# Side-chain changes in a nanobody against a Gordonia NADAR protein

The target, a NADAR domain-containing protein from Gordonia: MSEHEAINRFRGDHYFLSNFFQVDFEMPVLGRVPSAEHAYQALKADDDRTRRKILDAESPGEAKRLGQSVPVRKDWQVGGRVGAMIQVLAVKFEVPQMAERLQATGCARLVEGNEHHDNFWGDCTCGAAACEERGTNMLGELLMWIRADTGAW

The starting binder, a nanobody (VHH) of 120 residues: EVQLVESGGGVVQPGGSLRLSCAASGFTFWISRESWVRQAPGKGPEWVSAIFPRLGLILYADSVKGRFTISRDNSKNTLYLQMNSLRPEDTALYYCAKEDLLGISPLVYSSQGTLVTVSS

The predicted pose of the binder on its target:
């Protein structure tokens, strides 16, 4: 059985790791969400009207666009965005098919490689000077943590 | 169930230092965010620092970076905030907060807060 050192892009057979992958799951406060991206963007807002507008978006891309204009929670930059993402991913990967696919990645390092200058959630590999340092890859780190901690709690 | 008690506030001159403590009692084995939150007179709450112990992640508001240090003593289940180079604008009532992120539980605040006054 060959081992892979890293999964560097969340596309193709690995697209299920992307927040843009469409899968319905039930979030405690938000109710039914069509993707992790919808859920994450909706958690930026405190009011039901804004949350529903985001959750009703036709695509994860539209949900992201709508979320970019939302006044964020006061704690967003001091951990709120990380807490929101943890909650979303924990629930997404309780879906049996998602849990099985995540476990199937074995020991591979998971890196959200991108060319959109996202060095907090992922690692931008565009080659620009501003992206020369390795990104934080917080999305990948959280996915690996959830993968390792199934049943540990 | 979880109770949070903070201490260490006081009156200090600008440039001085204080160390805040927040002792937790009750159950805390889950992945959580533990935070220091302050509220200045007439203002809303401001998150100044957070730690995610299971992730090894520490975050600071820009207003306190380089001056404040958050830490934990796991054996005492106690959260600390070392505050150096204090300024008058750091004057506030300081609370600790704890959130069980896997249980999607309500954020728990200490109820009393500890007052920090920085005055010349």
């Amino acid at each position: 059985m060959s081992e892979h050192e890293a999964i560097n892009r969340f596309r193709g057979d690995h697209y299920f790791l992307s927040n843009f992958f469409q899968v319905d799951f039930e979030m405690p406060v938000l109710g039914r969400v069509p993707s992790a991206e919808h859920a994450y963007q909706a958690l930026k807002a405190d009011d039901d009207r804004t949350r529903r507008k985001i959750l009703d978006a036709e695509s994860p891309g539209e949900a992201k666009r709508l979320g970019q204009s939302v006044p964020v929670r006061k704690d967003w930059q001091v951990g709120g965005r990380v807490g929101a993402m943890i909650q979303v991913l924990a629930v997404k990967f309780e879906v049996p098919q998602m849990a099985e696919r995540l476990q199937a990645t074995g020991c591979a390092r998971l890196v959200e490689g991108n060319e959109h200058h996202d060095n907090f959630w992922g690692d931008c590999t565009c080659g620009a000077a501003a992206c020369e340092e390795r990104g934080t890859n917080m999305l990948g780190e959280l996915l690996m943590w959830i993968r390792a901690d199934t049943g540990a709690w | 169930e979880v109770q949070l008690v903070e201490s260490g506030g006081g009156v200090v001159q600008p440039g001085g230092s204080l160390r805040l403590s927040c002792a937790a009692s009750g159950f805390t084995f889950w992945i959580s965010r533990e935070s220091w939150v302050r509220q200045a007179p007439g203002k809303g709450p401001e998150w100044v620092s957070a730690i995610f112990p299971r992730l090894g992640l520490i975050l600071y508001a820009d207003s306190v970076k380089g001056r404040f240090t958050i830490s934990r003593d796991n054996s005492k289940n106690t959260l600390y905030l070392q505050m150096n180079s204090l300024r008058p604008e750091d004057t506030a009532l300081y609370y600790c907060a704890k959130e069980d992120l896997l249980g999607i539980s309500p954020l728990v605040y200490s109820s009393q807060g500890t007052l920090v006054t920085v005055s010349s």

The site centered on a helical, largely nonpolar surface of the target that included Val82, Ile86, Met138, Leu142 and Trp145. A target loop contributed the charged Arg73, Lys74 and Asp75, followed by Val78 and Gly79, while other loops carried Pro28, Asp149 and Trp153. Residues are numbered sequentially along each chain, without an antibody numbering scheme.

All structures and binding outcomes here were computed predictions, not experimental measurements. Each design was made from, and compared with, the parent sequence, meaning the best one up to that point.

## The rim at target Asp149 and the binder's periphery

Design 1 changed binder Trp30 to Arg and was favored by the calculation. The tryptophan, in the first complementarity-determining region (CDR1), had rested against target Trp153. The arginine instead formed a salt bridge with target Asp149, and binder Phe52 gained contact with target Gly83. A complementary charge probably suited this rim better than ring-to-ring packing did. This design became the parent sequence.

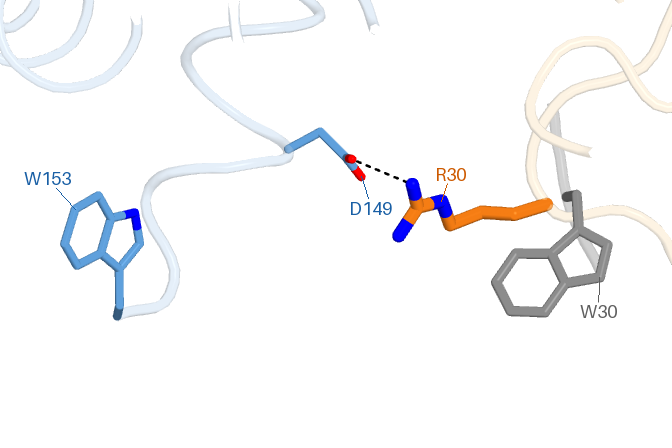
Binder Trp30 to Arg, with the old side chain in gray, the new one in orange, and target Asp149 and Trp153 in blue. Throughout, dashed lines are the polar contacts of just the one model drawn; the text goes by what most predictions agree on, which may be fewer bonds.

Design 2, binder Leu107 to Phe, was strongly disfavored. Neither side chain, located toward the end of CDR3, made steady contact with the target, yet the nanobody shifted. Binder Arg33 moved away from target Arg73 and lost its packing against target Asp75, and binder Pro45 left target Lys74. The larger ring may have acted indirectly, by altering how CDR3 lay against the nanobody.

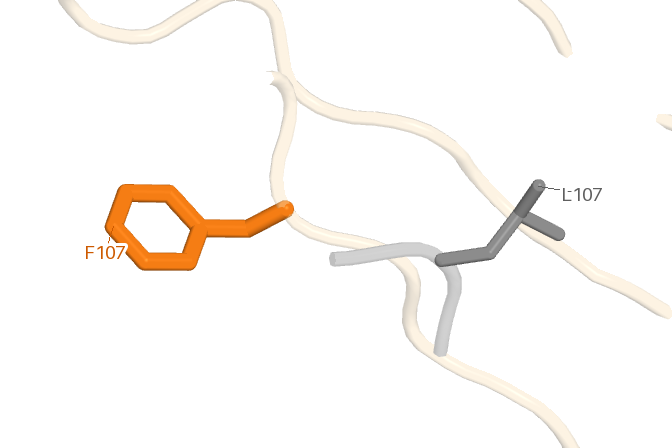
Binder Leu107 to Phe, with the old binder laid onto the new pose and no target residue near enough to draw.

## The center, around target Val78 and Val82

In design 3, binder Phe52 to Tyr was disfavored by the calculation. This CDR2 phenylalanine had lain across target Gly79, Val82, Gly83 and Ile86, where the glycines let a flat ring approach the backbone. Tyrosine kept the valine and isoleucine contacts and hydrogen-bonded to the Gly79 backbone, but no longer packed against either glycine. Binder Arg54 gained contact with target Trp145, while binder Pro45 lost target Lys74. The hydrogen bond apparently did not repay the poorer fit.

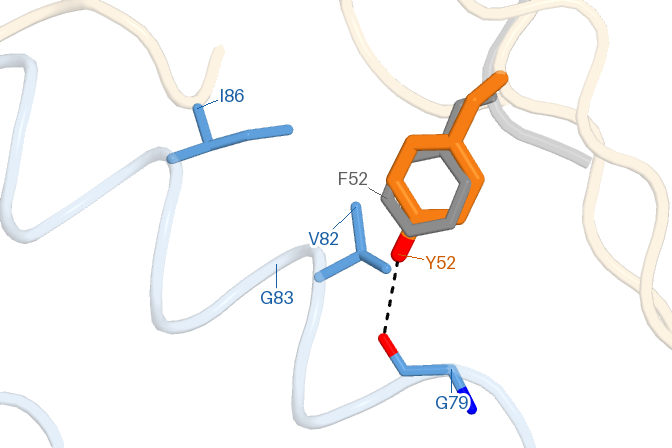
Binder Phe52 to Tyr beside target Gly79, Val82, Gly83 and Ile86.

Design 4 combined binder Leu59 to Thr with Gly103 to Glu, and the calculation favored it. Threonine, just past CDR2, touched target Val78 as leucine had, and position 103 in CDR3 had no steady partner before or after. Binder Pro45 and Phe52 lost their respective contacts with target Lys74 and Gly83. These contacts did not explain the gain, and neither change could be credited alone. Both entered the parent sequence.

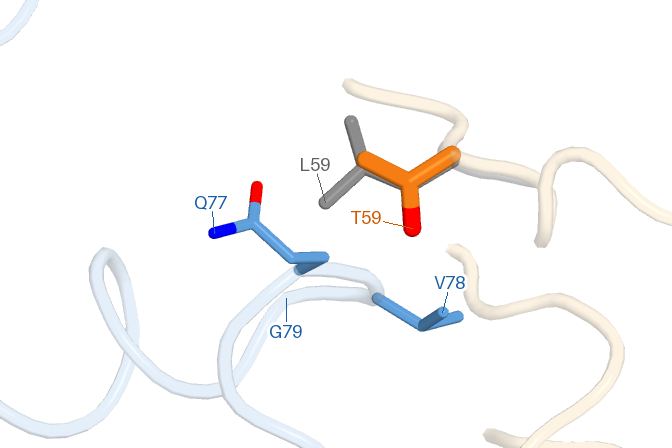
Binder Leu59 to Thr near target Gln77, Val78 and Gly79.

Binder Leu57 to Gly, in design 5, was heavily disfavored. The CDR2 leucine had bridged target Val82 and Met138, and without it the nanobody could not be placed reliably. Glycine removes a nonpolar side chain and also loosens the backbone, and either effect could have contributed.

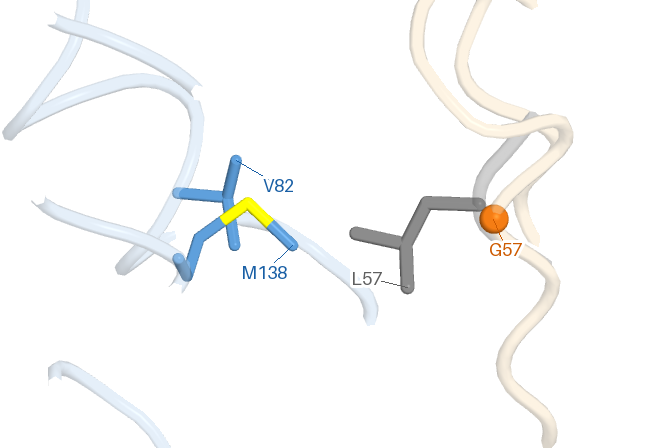
Binder Leu57 to Gly, laid onto the earlier design's pose, with target Val82 and Met138.

Design 6 changed binder Phe52 to Gln and was disfavored by a wide margin. In the parent sequence the ring covered target Gly79, Val82 and Ile86, whereas the variant gave no trustworthy model of the complex. A flexible side chain ending in a polar amide was probably a poor substitute on a surface with few hydrogen-bonding partners.

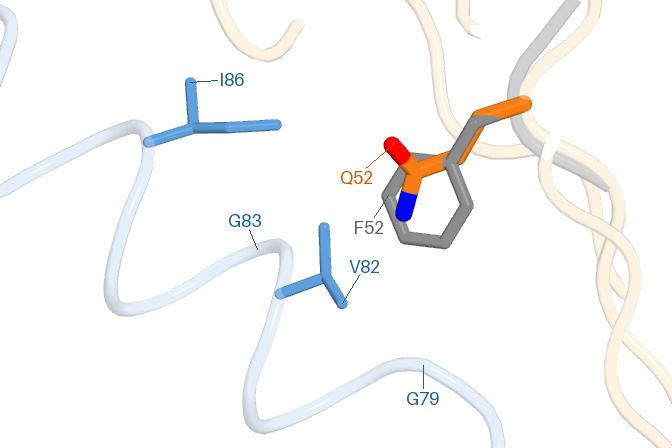
Binder Phe52 to Gln, laid onto the earlier design's pose, with target Gly79, Val82, Gly83 and Ile86.

The calculation also strongly disfavored design 7, binder Phe52 to Asn. No dependable arrangement replaced the packing against target Gly79, Val82 and Ile86. Asparagine carries the same amide as glutamine on a shorter stem, so it likely brought the same polar mismatch with even less coverage.

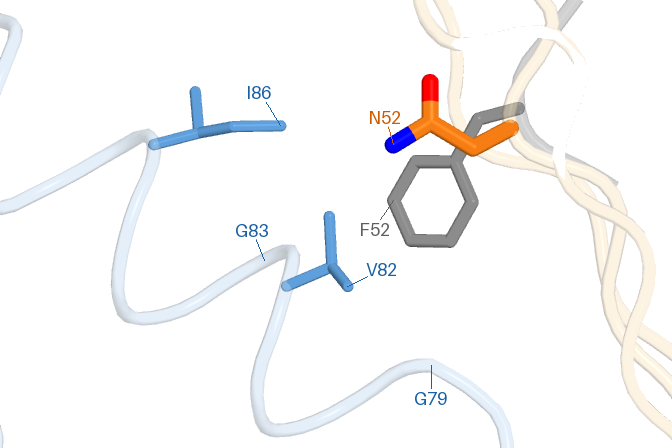
Binder Phe52 to Asn, overlaid on the earlier design's pose, with target Gly79, Val82, Gly83 and Ile86.

## The target loops at Pro28 and Asp75

Design 8, binder Ile104 to Leu, was disfavored. Both side chains reached from CDR3 to target Pro28, so the contacts offered no explanation. Because the two residues are isomers, the difference may have come from where the side chain branches.

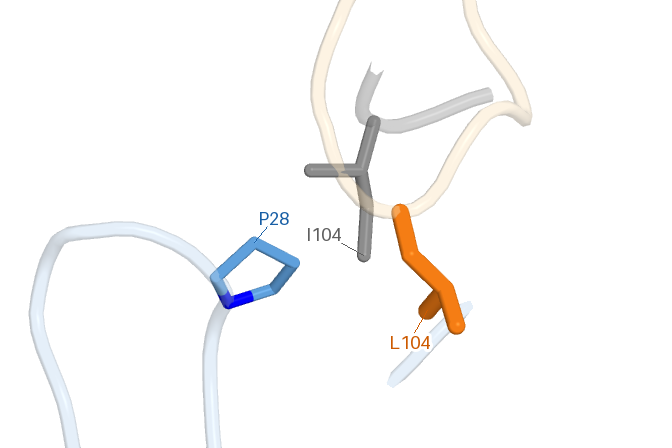
Binder Ile104 to Leu next to target Pro28.

With binder Arg33 to Tyr, design 9 was disfavored by the calculation. The arginine, at the end of CDR1, had formed a salt bridge with target Asp75, hydrogen-bonded to the backbone of target Val78 and touched target Gly79, although it lay near the like charge of target Arg73. Tyrosine hydrogen-bonded to the target at Asp75 and the Gly80 backbone, and packed against Gly79 and Gly80.

Elsewhere, binder Phe52, Thr59 and Leu101 gained contacts with target Gly83, Val78 and Gln87, respectively, while binder Ile31 lost target Ile86. The salt bridge appeared to be worth more than these additions, even with another positive charge nearby.

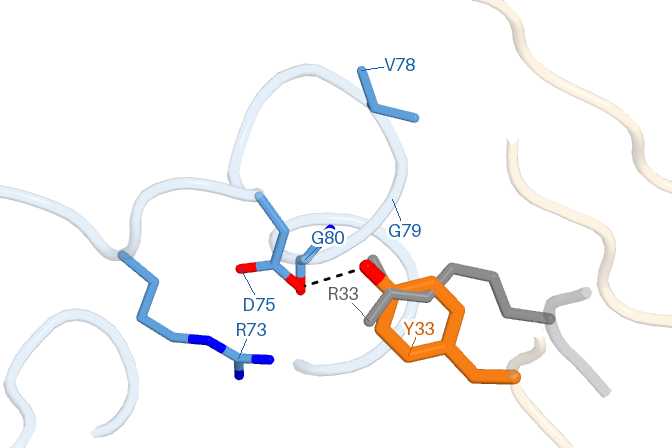
Binder Arg33 to Tyr among target Arg73, Asp75, Val78, Gly79 and Gly80.

Design 10 changed binder Arg33 to Glu and was sharply disfavored. The nanobody's position on the target became uncertain. Glutamate might in principle have paired with target Arg73, but it also put a negative charge where target Asp75 had found a positive partner. Together with the tyrosine result, this suggested that Asp75 was the more important charge to satisfy.

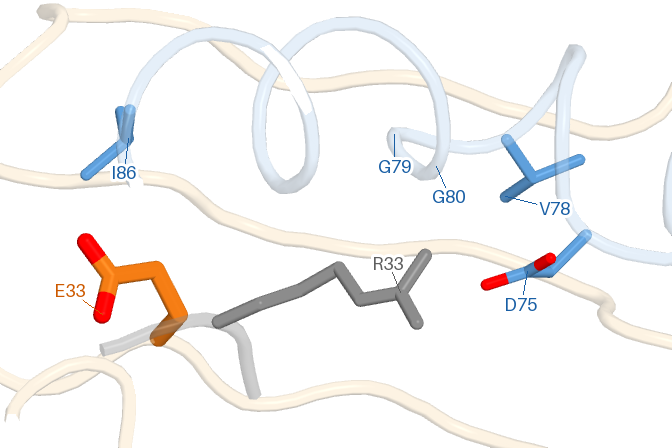
Binder Arg33 to Glu, laid onto the earlier design's pose, with target Asp75, Val78, Gly79, Gly80 and Ile86.

## Target Val78, the helical face and its rim

Design 11 paired binder Arg30 to Tyr with Thr59 to Arg, and the calculation strongly disfavored the combination. In the parent sequence, Arg30 formed its salt bridge with target Asp149 and also leaned on target Trp153, while Thr59 touched target Val78. The variant could not be positioned with confidence. Loss of the charge pair, a long charged side chain beside the valine, or both may have been responsible.

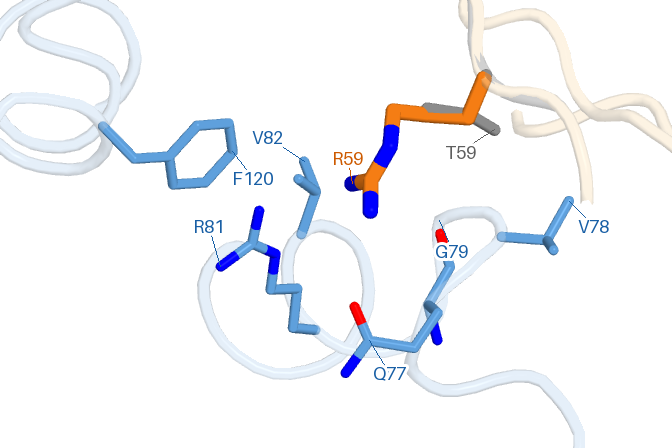
Binder Thr59 to Arg, laid onto the earlier design's pose, with target Gln77, Val78, Gly79, Arg81, Val82 and Phe120.

Binder Phe52 to Lys left design 12 heavily disfavored. The ring's contacts with target Gly79, Val82 and Ile86 gave way to an ill-defined complex. Lysine has a nonpolar stem, but its charged tip would probably have been costly to bury against this patch.

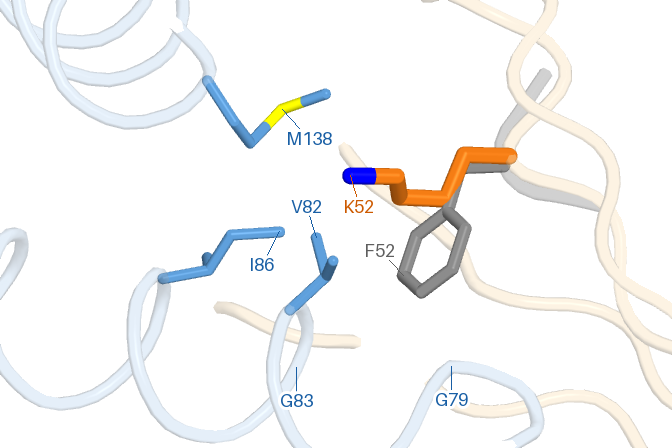
Binder Phe52 to Lys, overlaid on the earlier design's pose, with target Gly79, Val82, Gly83, Ile86 and Met138.

Design 13 carried binder Phe52 to Thr and Thr59 to Trp, and was strongly disfavored by the calculation. It removed the ring that covered target Gly79, Val82 and Ile86 and added a larger one at the position facing target Val78. No reliable binding mode emerged. Other changes at position 52 suggested that losing phenylalanine could have been enough, although the effect of the tryptophan was not isolated.

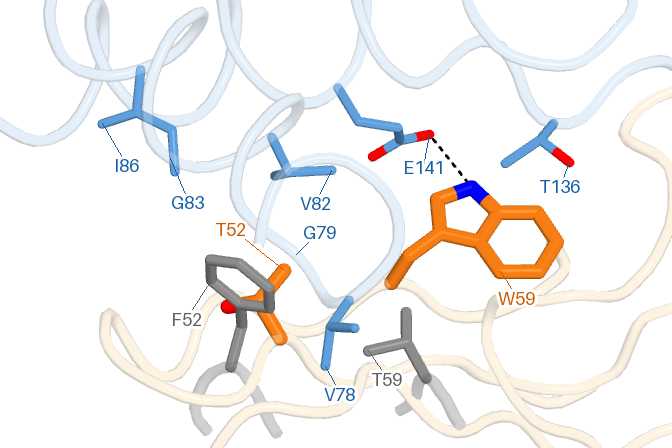
Binder Phe52 to Thr and Thr59 to Trp, with target Val78, Gly79, Val82, Gly83, Ile86, Thr136 and Glu141.

In design 14, binder Ala50 to Tyr was disfavored by a large margin. The alanine, at the base of CDR2, had set its methyl group against target Val78, which binder Trp47 and Thr59 also touched. With tyrosine there, the modelled complex was unreliable. The space around the valine was probably too tight for an added aromatic ring.

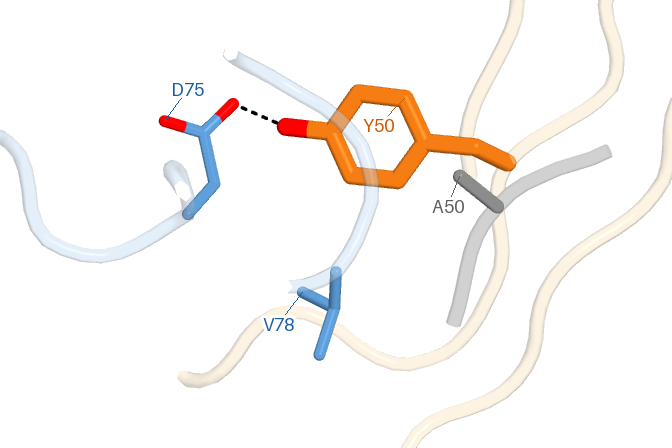
Binder Ala50 to Tyr with target Asp75 and Val78.

## The flanks at target Gln87 and Trp145

Design 15 changed binder Ile104 to Phe and was favored by the calculation. In the parent sequence isoleucine touched only target Pro28, whereas the ring also reached target Gln87 and Val91. Binder Arg54 gained a salt bridge with target Asp149, and binder Pro45 and Phe52 regained target Lys74 and Gly83, respectively, although binder Ile31 lost target Ile86. The larger side chain seemed to span the gap between loop and helix, and may have helped seat the rest of the nanobody. Phe104 was carried into the parent sequence.

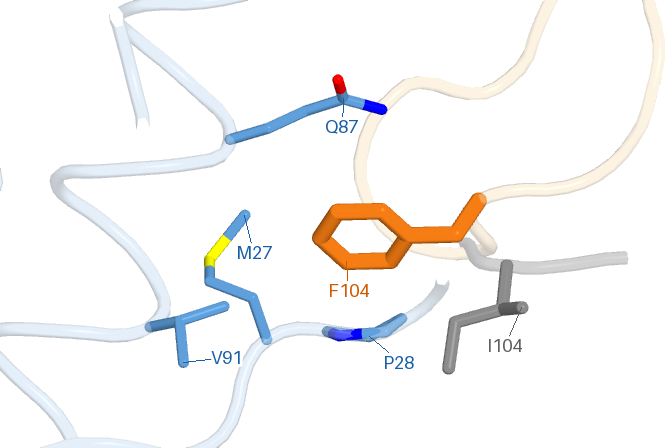
Binder Ile104 to Phe among target Met27, Pro28, Gln87 and Val91.

Design 16 joined binder Phe52 to Tyr with Arg54 to Tyr and was sharply disfavored. Phe52 had covered the central patch, while Arg54, also in CDR2, had lain against target Trp145 and paired with target Asp149. The variant's placement was too uncertain to assign new contacts. Tyr52 alone had been disfavored in an earlier parent sequence, and losing the arginine's interactions may have deepened the penalty.

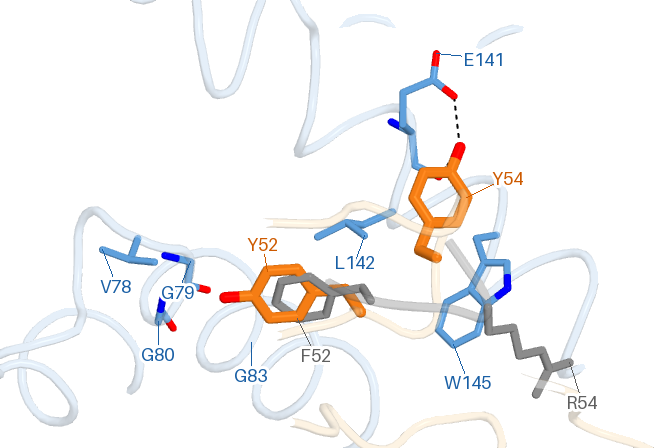
Binder Phe52 to Tyr and Arg54 to Tyr, with target Val78, Gly79, Gly80, Gly83, Glu141, Leu142 and Trp145.

Binder Phe104 to Val, design 17, was disfavored. Valine retained target Pro28 but fell short of target Gln87 and Val91. The salt bridge from binder Arg54 to target Asp149 disappeared, as did the packing of binder Pro45 against target Lys74 and of binder Leu101 against target Gln87. Binder Ile31 regained target Ile86. This near reversal of design 15 supported the inference that position 104 benefited from the ring's reach.

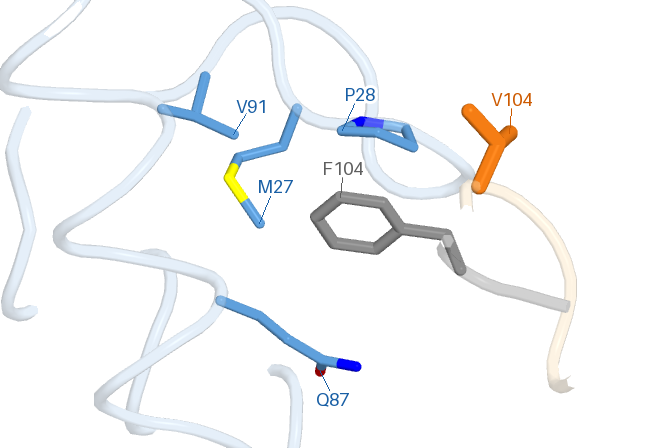
Binder Phe104 to Val among target Met27, Pro28, Gln87 and Val91.

Design 18 combined binder Arg30 to Met with Leu55 to Tyr, and the calculation was essentially indifferent. Methionine gave up the salt bridge with target Asp149 and rested on target Trp153. In CDR2, the leucine had touched target Leu142 and Trp145, whereas tyrosine met target Ile86 and Trp145 and hydrogen-bonded to Asp149. Binder Ile31 lost its contact with Trp145. The aspartate's new partner may have offset the loss of Arg30, but the two effects could not be separated. The parent sequence was kept.

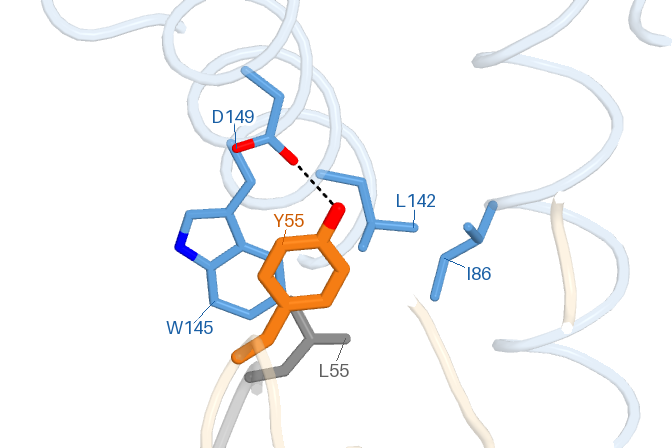
Binder Leu55 to Tyr beside target Ile86, Leu142, Trp145 and Asp149.

## The whole interface

Design 15 was the best overall, and the calculation favored it strongly over the starting nanobody. It carried Trp30 to Arg, Leu59 to Thr, Gly103 to Glu and Ile104 to Phe, and its interface was predicted with confidence.

Its sequence: EVQLVESGGGVVQPGGSLRLSCAASGFTFRISRESWVRQAPGKGPEWVSAIFPRLGLITYADSVKGRFTISRDNSKNTLYLQMNSLRPEDTALYYCAKEDLLEFSPLVYSSQGTLVTVSS

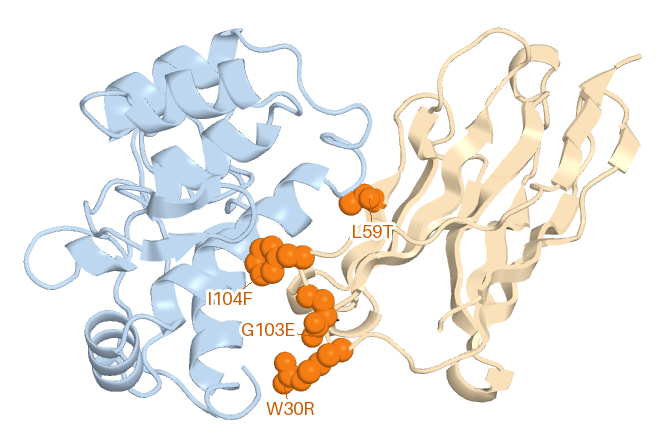
The whole final complex, with the target in pale blue, the binder in pale orange and the side chains that differ from the start as orange spheres.

The predictions favored a closely fitted nonpolar center. Binder Phe52 covered the target from Gly79 to Ile86, Leu57 bridged target Val82 and Met138, and the small Ala50 sat with Trp47 and Thr59 around target Val78. At binder position 104, a phenylalanine reaching target Pro28, Gln87 and Val91 was preferred to smaller aliphatic residues.

Around that center, the predictions favored positive partners for the target's aspartates: binder Arg33 for Asp75, and Arg30 for Asp149, which Arg54 also reached. The Asp149 rim allowed some latitude, since binder Met30 and Tyr55 together did about as well. The changes to avoid, by these predictions, were polar or charged groups at binder position 52, glycine at 57, a bulky ring at 50, loss or reversal of the charge at 33, and phenylalanine at 107, even though that position made no steady contact with the target.